Researcher: The target is arginine decarboxylase from Alteromonadaceae: MSTTPFHIEPFRNCILVTLRGKWDMSTNIQYLAKLSDCLKTRKGRPFHLFVDMRGWQVPNSDTFNQIKAPIKLDRRSQLSETWLEDDETDVEHIAQKFFKSPQINLGFELERTQNISEFIAHCEEKADKIVIDYVRTWIGT

The starting design is an 83-residue minibinder: DDDDYEVLSPMKHKYQEFPDGSTAIVFARKIKDKDGKIKYKAIVLYKEKDDEDFDFSTHIYDANGNEVTVKFKYGNQITVKIQ

Here is the predicted structure of the unmutated complex.
């Protein structure tokens, strides 16, 4: 139903991102702008990125097809990226087009998970107990 | 700080491929900043012919009529009409 399309919340050395719903390109660009601003406030401090993208879908559009190369964001201080997906997540084409290279260029792996238990287990490898207690509340466990 | 604004218009965009092979897409909207001043916020994707990636940047302009003009290298520019 109607929900906030995205939310970005810094917490300790982590950034918690919620993505929801069917986006258009305007929403995608607004998200990238907000993420870019958040990354700038890190001032180079290392961080882990945790993304809850259950139900997130980005359909093709004419504007999307005009972007024929990845969009570069400053991810040099990013230590990891972990995704929580579900059966309704539809992002394979967007991942290959917009976010393809951070893992390869930055020396961390993208960790994709398909359920809450798997997601929490991966986050526990990255963050301390205080953060994980917060993550459990954030994603609704 | 940049997040302390009120959105006053839909986001509009314009795509342009320039004769030198560079490509730009500008997304822009009218905002009211924290001091109540009317501004345009632009999000700019720009790629030169031989670059592998689009650069992403944001800019704030003083409002001047119903459009914003973003300038690039070699005299190239894009003007986006705002409602």
């Amino acid at each position: 139903m109607s929900t906030t399309p995205f939310h970005i919340e810094p917490f300790r050395n982590c950034i918690l991102v919620t993505l929801r719903g069917k986006w258009d390109m305007s929403t995608n660009i607004q998200y990238l702008a907000k993420l870019s601003d958040c990354l700038k406030t890190r001032k180079g401090r290392p961080f882990h990125l945790f993304v809850d993208m259950r139900g997130w879908q980005v359909p093709n559009s004419d504007t999307f097809n005009q972007i024929k190369a990845p969009i570069k964001l400053d991810r040099r201080s990013q230590l990891s990226e972990t995704w929580l997906e579900d059966d309704e997540t539809d992002v394979e084409h967007i991942a290959q087009k917009f976010f393809k290279s951070p893992q390869i260029n930055l020396g961390f792996e993208l960790e994709r998970t398909q359920n809450i238990s798997e997601f929490i287990a991966h986050c526990e490898e990255k963050a301390d107990k205080i953060v994980i207690d917060y993550v459990r509340t954030w994603i609704g466990t | 700080d940049d997040d302390d604004y009120e959105v006053l218009s839909p986001m509009k965009h314009k795509y342009q491929e320039f004769p030198d092979g560079s490509t730009a897409i500008v997304f822009a909207r009218k905002i009211k900043d924290k001091d109540g001043k009317i501004k345009y916020k632009a999000i700019v994707l720009y790629k030169e012919k031989d670059d592998e990636d689009f650069d992403f940047s944001t800019h704030i302009y003083d409002a001047n009529g119903n459009e914003v003009t973003v300038k690039f290298k070699y005299g190239n520019q894009i003007t986006v009409k705002i409602q």

Where do they meet?

Modeller: The site includes a target helix, from about Met25 to Lys40, and a stretch from Thr63 to Leu73. The binder lays its strands across them, with Phe27, Ile43, Leu45 and Phe56 against largely hydrophobic side chains. In a binder loop, Phe54 makes backbone hydrogen bonds to target Pro70 and Lys72. All structures, and all verdicts on whether binding rises, falls or holds, are computed rather than measured.

Researcher: The first trial combines H13I, E52V and F56V. What happens?

Modeller: The variant is predicted to bind far more weakly than the start, and has no reliable pose. Binder His13 had hydrogen-bonded to target Thr63, Glu52 only grazed the target, and Phe56 lay against target Leu32, Ala33, Ser36, Ile71 and Leu73. Valine may be too small for that patch, though the replacements cannot be judged separately.

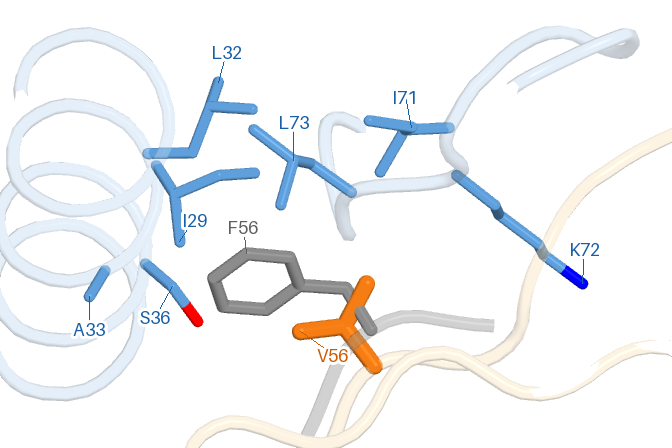
F56V near target Leu32, Ala33 and Ile71, with the old side chain gray, the new one orange and target residues blue. In every panel, a dashed line is a polar contact in that particular model; the text goes by what most predictions agree on, which may be fewer bonds.

Researcher: What about R29S, F54D and F56R?

Modeller: They are expected to reduce affinity greatly. Binder Arg29 had a hydrogen bond to target Gln30, and both phenylalanines touched target Ile71. No dependable pose emerges, plausibly because charged groups are costly to bury against a hydrophobic surface.

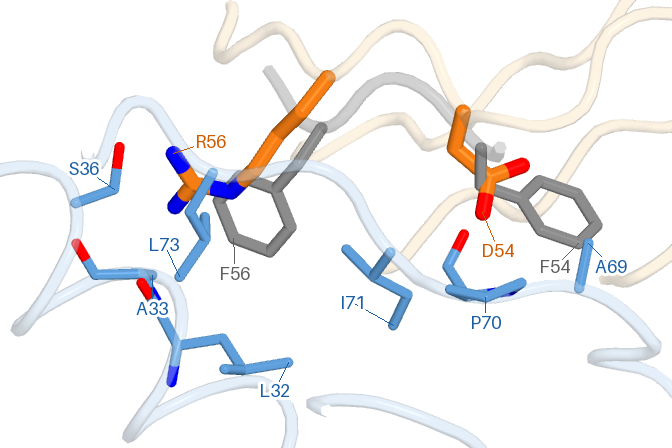
F54D and F56R with target Leu32, Ala69, Pro70 and Ile71.

Researcher: And I25L, R29F and L45F, on the second and third strands?

Modeller: This design is also predicted to bind far more weakly, with its placement uncertain. Binder Ile25 had rested on target Gln66 and Ile67, and binder Leu45 on target Ile67 and Ile71. Both positions stay hydrophobic, so the trouble may be shape, or losing Arg29's hydrogen bond.

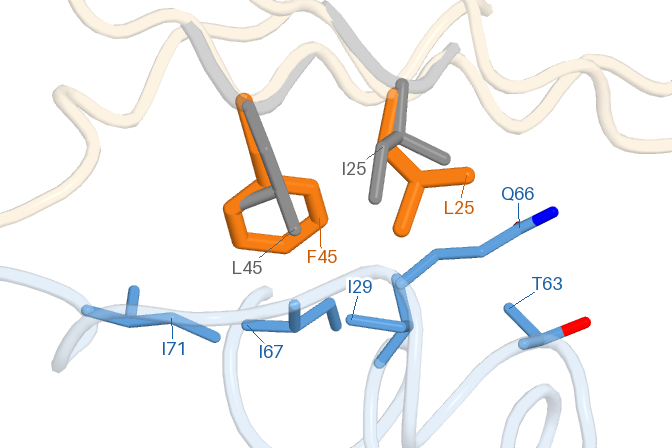
L45F and I25L with target Gln66, Ile67 and Ile71.

Researcher: What does R29W do alone?

Modeller: It is expected to enhance affinity, and this variant becomes the current lead. Arginine's hydrogen bond gives way to tryptophan packing against target Ile29 and Gln30, where the broad ring probably covers the helix better. Elsewhere, binder Tyr5 meets target Lys34 and binder Lys41 forms a salt bridge with target Asp37, while binder Phe27 leaves target Met25.

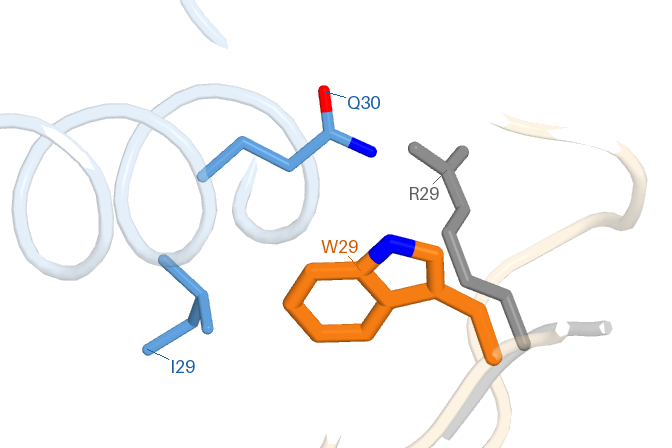
R29W with target Ile29 and Gln30.

Researcher: With Trp29 carried forward, how do M11Q, F27Y and K47Y fare?

Modeller: The result is predicted to bind far more weakly than the current lead and cannot be placed with confidence. Binder Met11 and Phe27 both touched target Ile29, and binder Lys47 touched target Ala69. Adding polar groups beside that isoleucine is one possible cause.

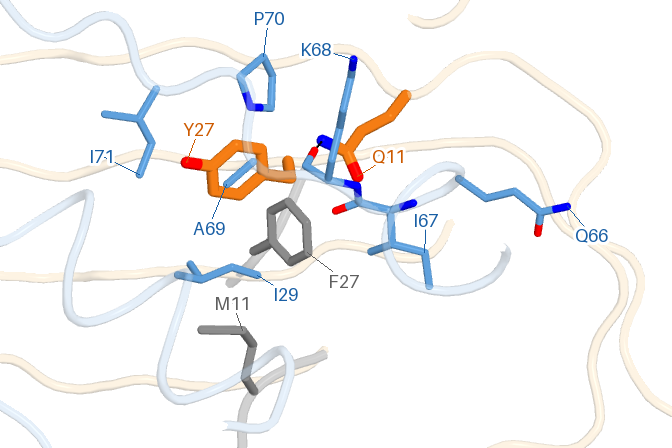
F27Y and M11Q with target Ile29, Gln66 and Ile67.

Researcher: Suppose the replacements are W29N, E52M and F54W.

Modeller: That set is expected to reduce affinity sharply. It removes the Trp29 ring from the target helix and enlarges binder Phe54, which fitted against target Ile67 and Ala69. Lost packing or crowding could be responsible, but there is no trustworthy pose to distinguish them.

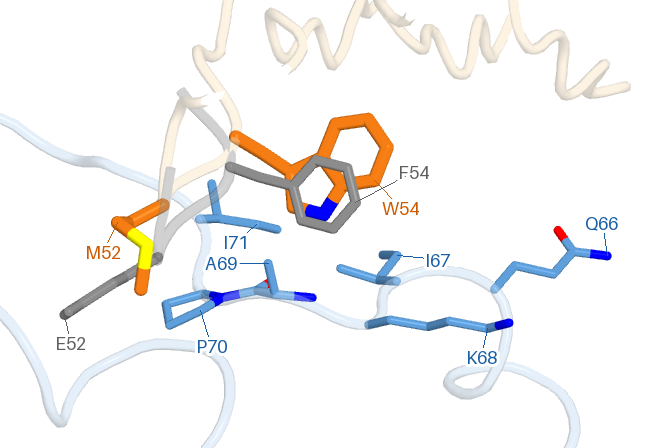
F54W and E52M with target Ile67, Ala69 and Pro70.

Researcher: How about D53E, F54Y and F56L, in that loop and the fourth strand?

Modeller: This variant is predicted to bind far more tightly, and all three pass into the current lead. Binder Glu53 lies against target Pro70 and Lys72, where aspartate met Pro70 and Pro102. Tyr54 keeps the backbone hydrogen bonds and adds target Ile71. Leu56 holds target Leu32 and Ile71, gains Ala33, and gives up Ser36 and Leu73. Binder Trp29 also gains a hydrogen bond to target Ser26. The smaller leucine may let the sheet settle better, but the credit belongs to the set.

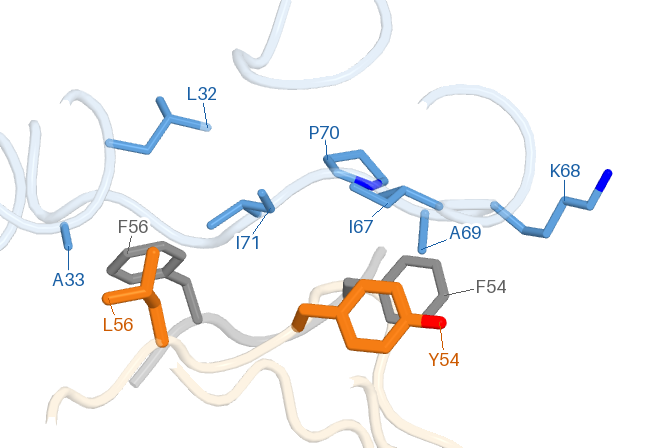
F54Y and F56L with target Leu32, Ala33, Ile67 and Ile71.

Researcher: What follows from H13F, D51E and Y54F?

Modeller: Predicted affinity is about the same, so the current lead stays. Binder position 13 trades a hydrogen bond to target Gln66 for contact with Thr63, and position 51 remains without a steady partner. Phe54 makes the same contacts as tyrosine, suggesting that the hydroxyl matters little.

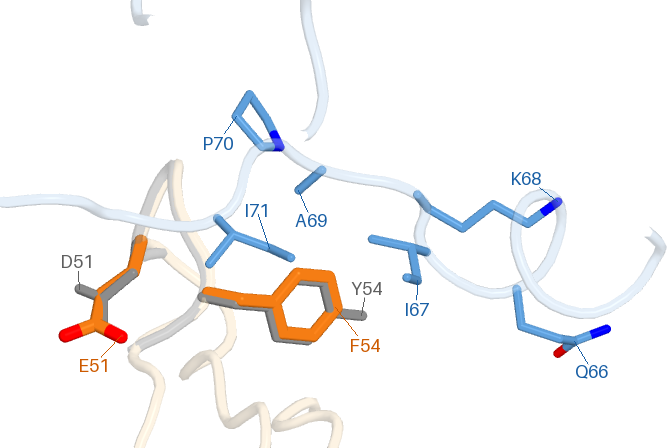
Y54F and D51E with target Ile67, Ala69, Pro70 and Ile71.

Researcher: And M11R, F27W and I43H?

Modeller: Together they are expected to reduce affinity greatly, leaving no convincing pose. All three original residues lay on the target helix: methionine on Met25 and Ser26, phenylalanine on Met25 and Ile29, isoleucine on Ile29, Gln30 and Ala33. Added charge, bulk and polarity may suit that face poorly.

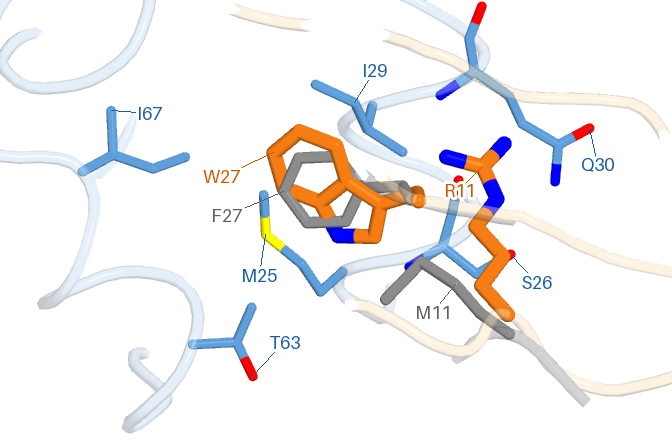
M11R and F27W with target Met25, Ser26 and Ile29.

Researcher: What of F27V, I43P and Y54R?

Modeller: Again the design is predicted to bind far more weakly, and its new contacts are uncertain. Valine shortens a side chain that reached target Met25 and Ile29, proline tends to disrupt strands, and arginine brings charge where a ring met target Ile67 and Ile71. Any of these could contribute.

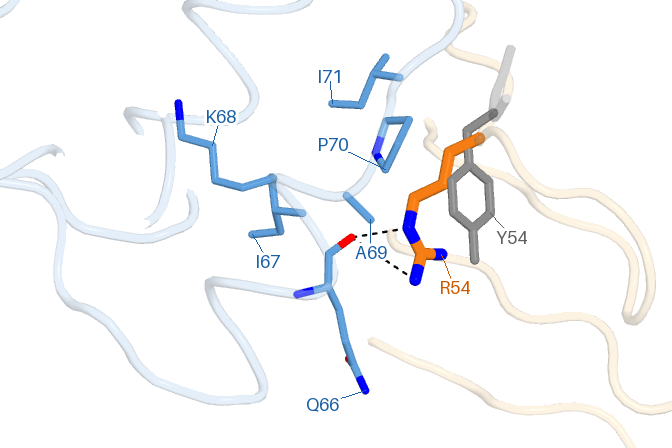
Y54R with target Ile67, Ala69, Pro70 and Ile71.

Researcher: Does Y15E, on the first strand, change anything?

Modeller: It is expected to leave affinity essentially unchanged and is not kept. Binder Tyr15 only brushed target Gln66, and glutamate finds no lasting contact, so this position appears peripheral.

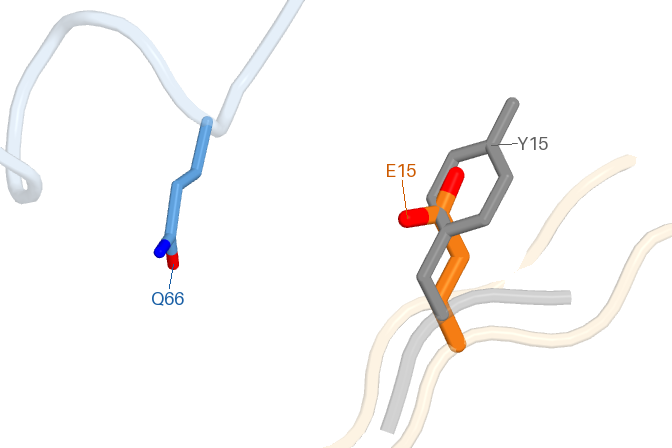
Y15E with target Gln66.

Researcher: How does the trial with D1S, M11Y and L45F turn out?

Modeller: That variant is predicted to bind more weakly. Serine loses the salt bridge from binder Asp1 to target Lys34. Binder Tyr11 keeps methionine's partners and adds a hydrogen bond to target Thr63. Phe45 touches target Ile29, Ile67 and Ile71 as leucine did, but binder Tyr54 loses its hold on that Ile71. The missing charge or crowding by the new ring may outweigh the gains.

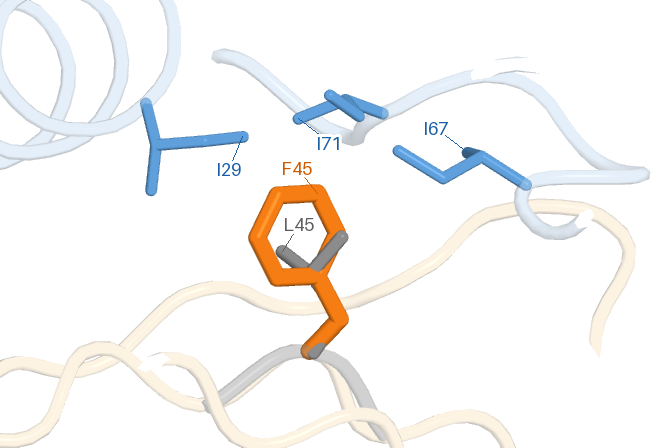
L45F with target Ile29, Ile67 and Ile71.

Researcher: Next, F27I, E53Q and L56F?

Modeller: These are expected to reduce affinity by a large margin, with no reliable pose. Binder Glu53 had lain along target Pro70 and Lys72, and Leu56 against target Leu32, Ala33 and Ile71. Earlier designs accommodated Phe56, so suspicion falls partly on removing the Phe27 ring from target Met25 and Ile29, though no trial isolates it.

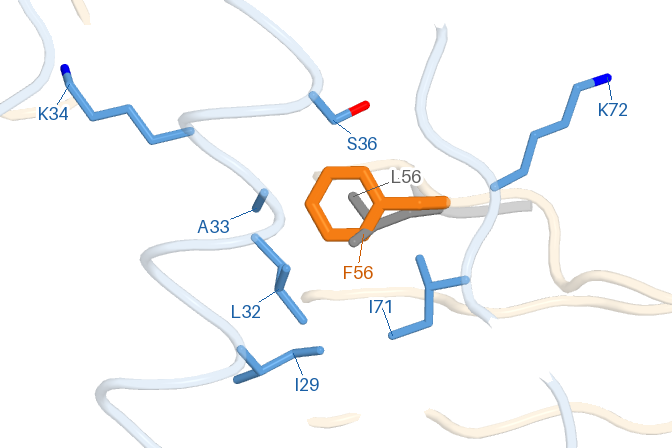
L56F with target Leu32, Ala33, Ser36 and Ile71.

Researcher: What about D3Y, M11L and W29N?

Modeller: The variant is predicted to bind about as tightly as the current lead, which stays. Binder Tyr3 exchanges a salt bridge with target Lys34 for packing against Asp37, Cys38 and Thr41. Binder Asn29 hardly reaches target Gln30, but Leu11 now covers target Ile29 and Gln30, and binder Lys41 pairs with target Asp37. These gains may offset the missing tryptophan.

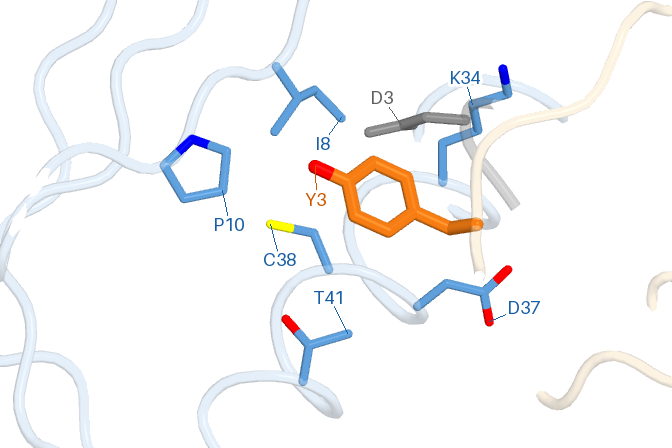
D3Y with target Lys34, Asp37, Cys38 and Thr41.

Researcher: And H13N, W29A and L56I?

Modeller: This combination is expected to reduce affinity greatly. The binder shifts, and none of the new residues holds a steady contact. Gone are His13's hydrogen bond to target Gln66, Trp29's grip on target Ser26, Ile29 and Gln30, and Leu56's packing. Removing the large ring without compensation is a plausible cause.

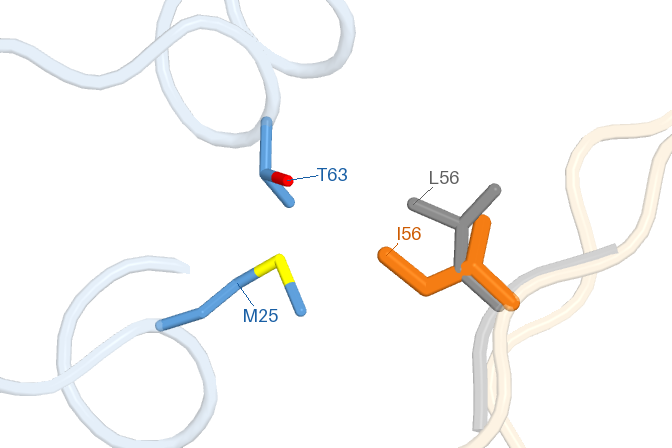
L56I with target Met25 and Thr63.

Researcher: What if L56I comes with Y15Q and Q16E?

Modeller: Then the design is predicted to bind more tightly and becomes the current lead. Binder Ile56 touches target Leu32, Ala33 and Ile71 just as leucine did, so isoleucine alone is unlikely to explain the previous trial. Binder Gln15 and Glu16 have no stable partners. Binder Asp2 gains a salt bridge to target Lys34 and Tyr54 adds packing against target Pro70, while contacts with target Gln66, Ile67 and Ala69 are lost elsewhere. These exchanges do not clearly explain the improvement.

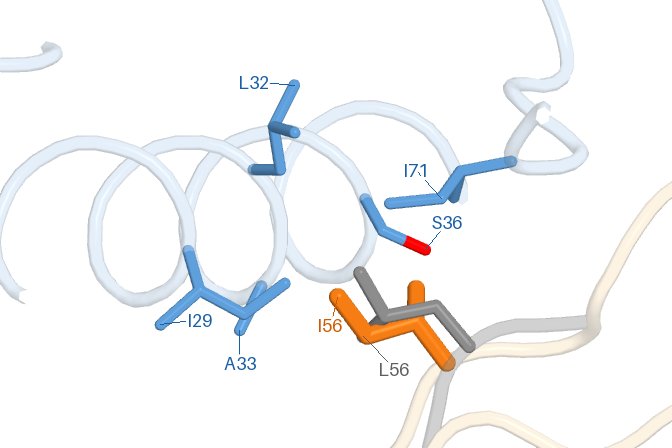
L56I with target Leu32, Ala33 and Ile71.

Researcher: From there, what does I56T do?

Modeller: By itself it is expected to reduce affinity greatly, and no dependable pose remains. Threonine is branched like isoleucine but is smaller and carries a hydroxyl. The patch formed by target Leu32, Ala33 and Ile71 probably needs more nonpolar bulk.

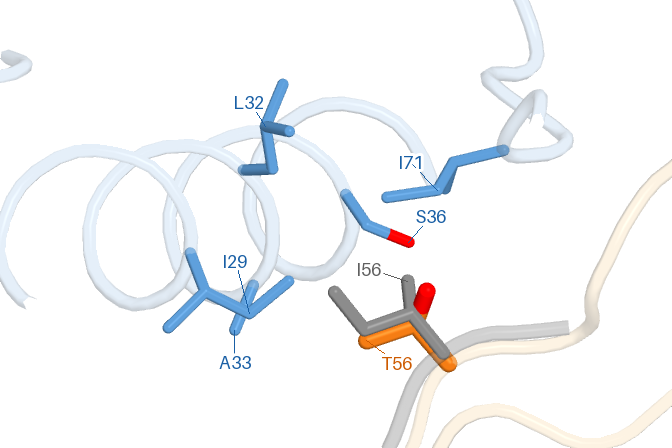
I56T with target Leu32, Ala33, Ser36 and Ile71.

Researcher: Which design comes out best overall?

Modeller: The one carrying Y15Q, Q16E, R29W, D53E, F54Y and F56I relative to the start. It is predicted to bind far more tightly than the start, with a confidently modelled interface. Its sequence is: DDDDYEVLSPMKHKQEEFPDGSTAIVFAWKIKDKDGKIKYKAIVLYKEKDDEEYDISTHIYDANGNEVTVKFKYGNQITVKIQ

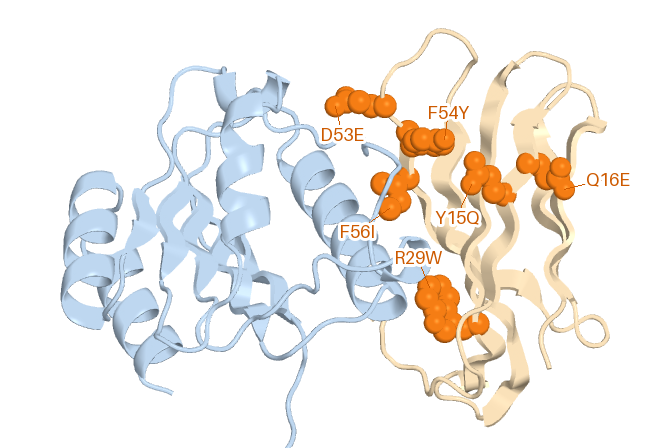
The whole final complex, with the target pale blue, the binder pale orange and side chains that differ from the start as orange spheres.

Researcher: So what does this target want from a binder?

Modeller: The predictions favor a hydrophobic sheet face with polar contacts around it. The clearest evidence, from single replacements, is for tryptophan over arginine at binder position 29, against target Ser26, Ile29 and Gln30, and isoleucine over threonine at 56, against target Leu32, Ala33 and Ile71. Leucine also serves at 56.

The favored designs keep binder Met11, Phe27, Ile43 and Leu45 against the helix, and tyrosine or phenylalanine at 54, whose backbone pairs with target Pro70 and Lys72. At the rim, binder Asp2 and Asp3 meet target Lys34, and binder Asp55 meets target Lys72.

The predictions argue against small or polar side chains at 56. More tentatively, because those replacements came in groups, they also disfavor charge at 54, replacing Phe27 or Ile43, enlarging Leu45, and removing Trp29 with nothing to cover its place.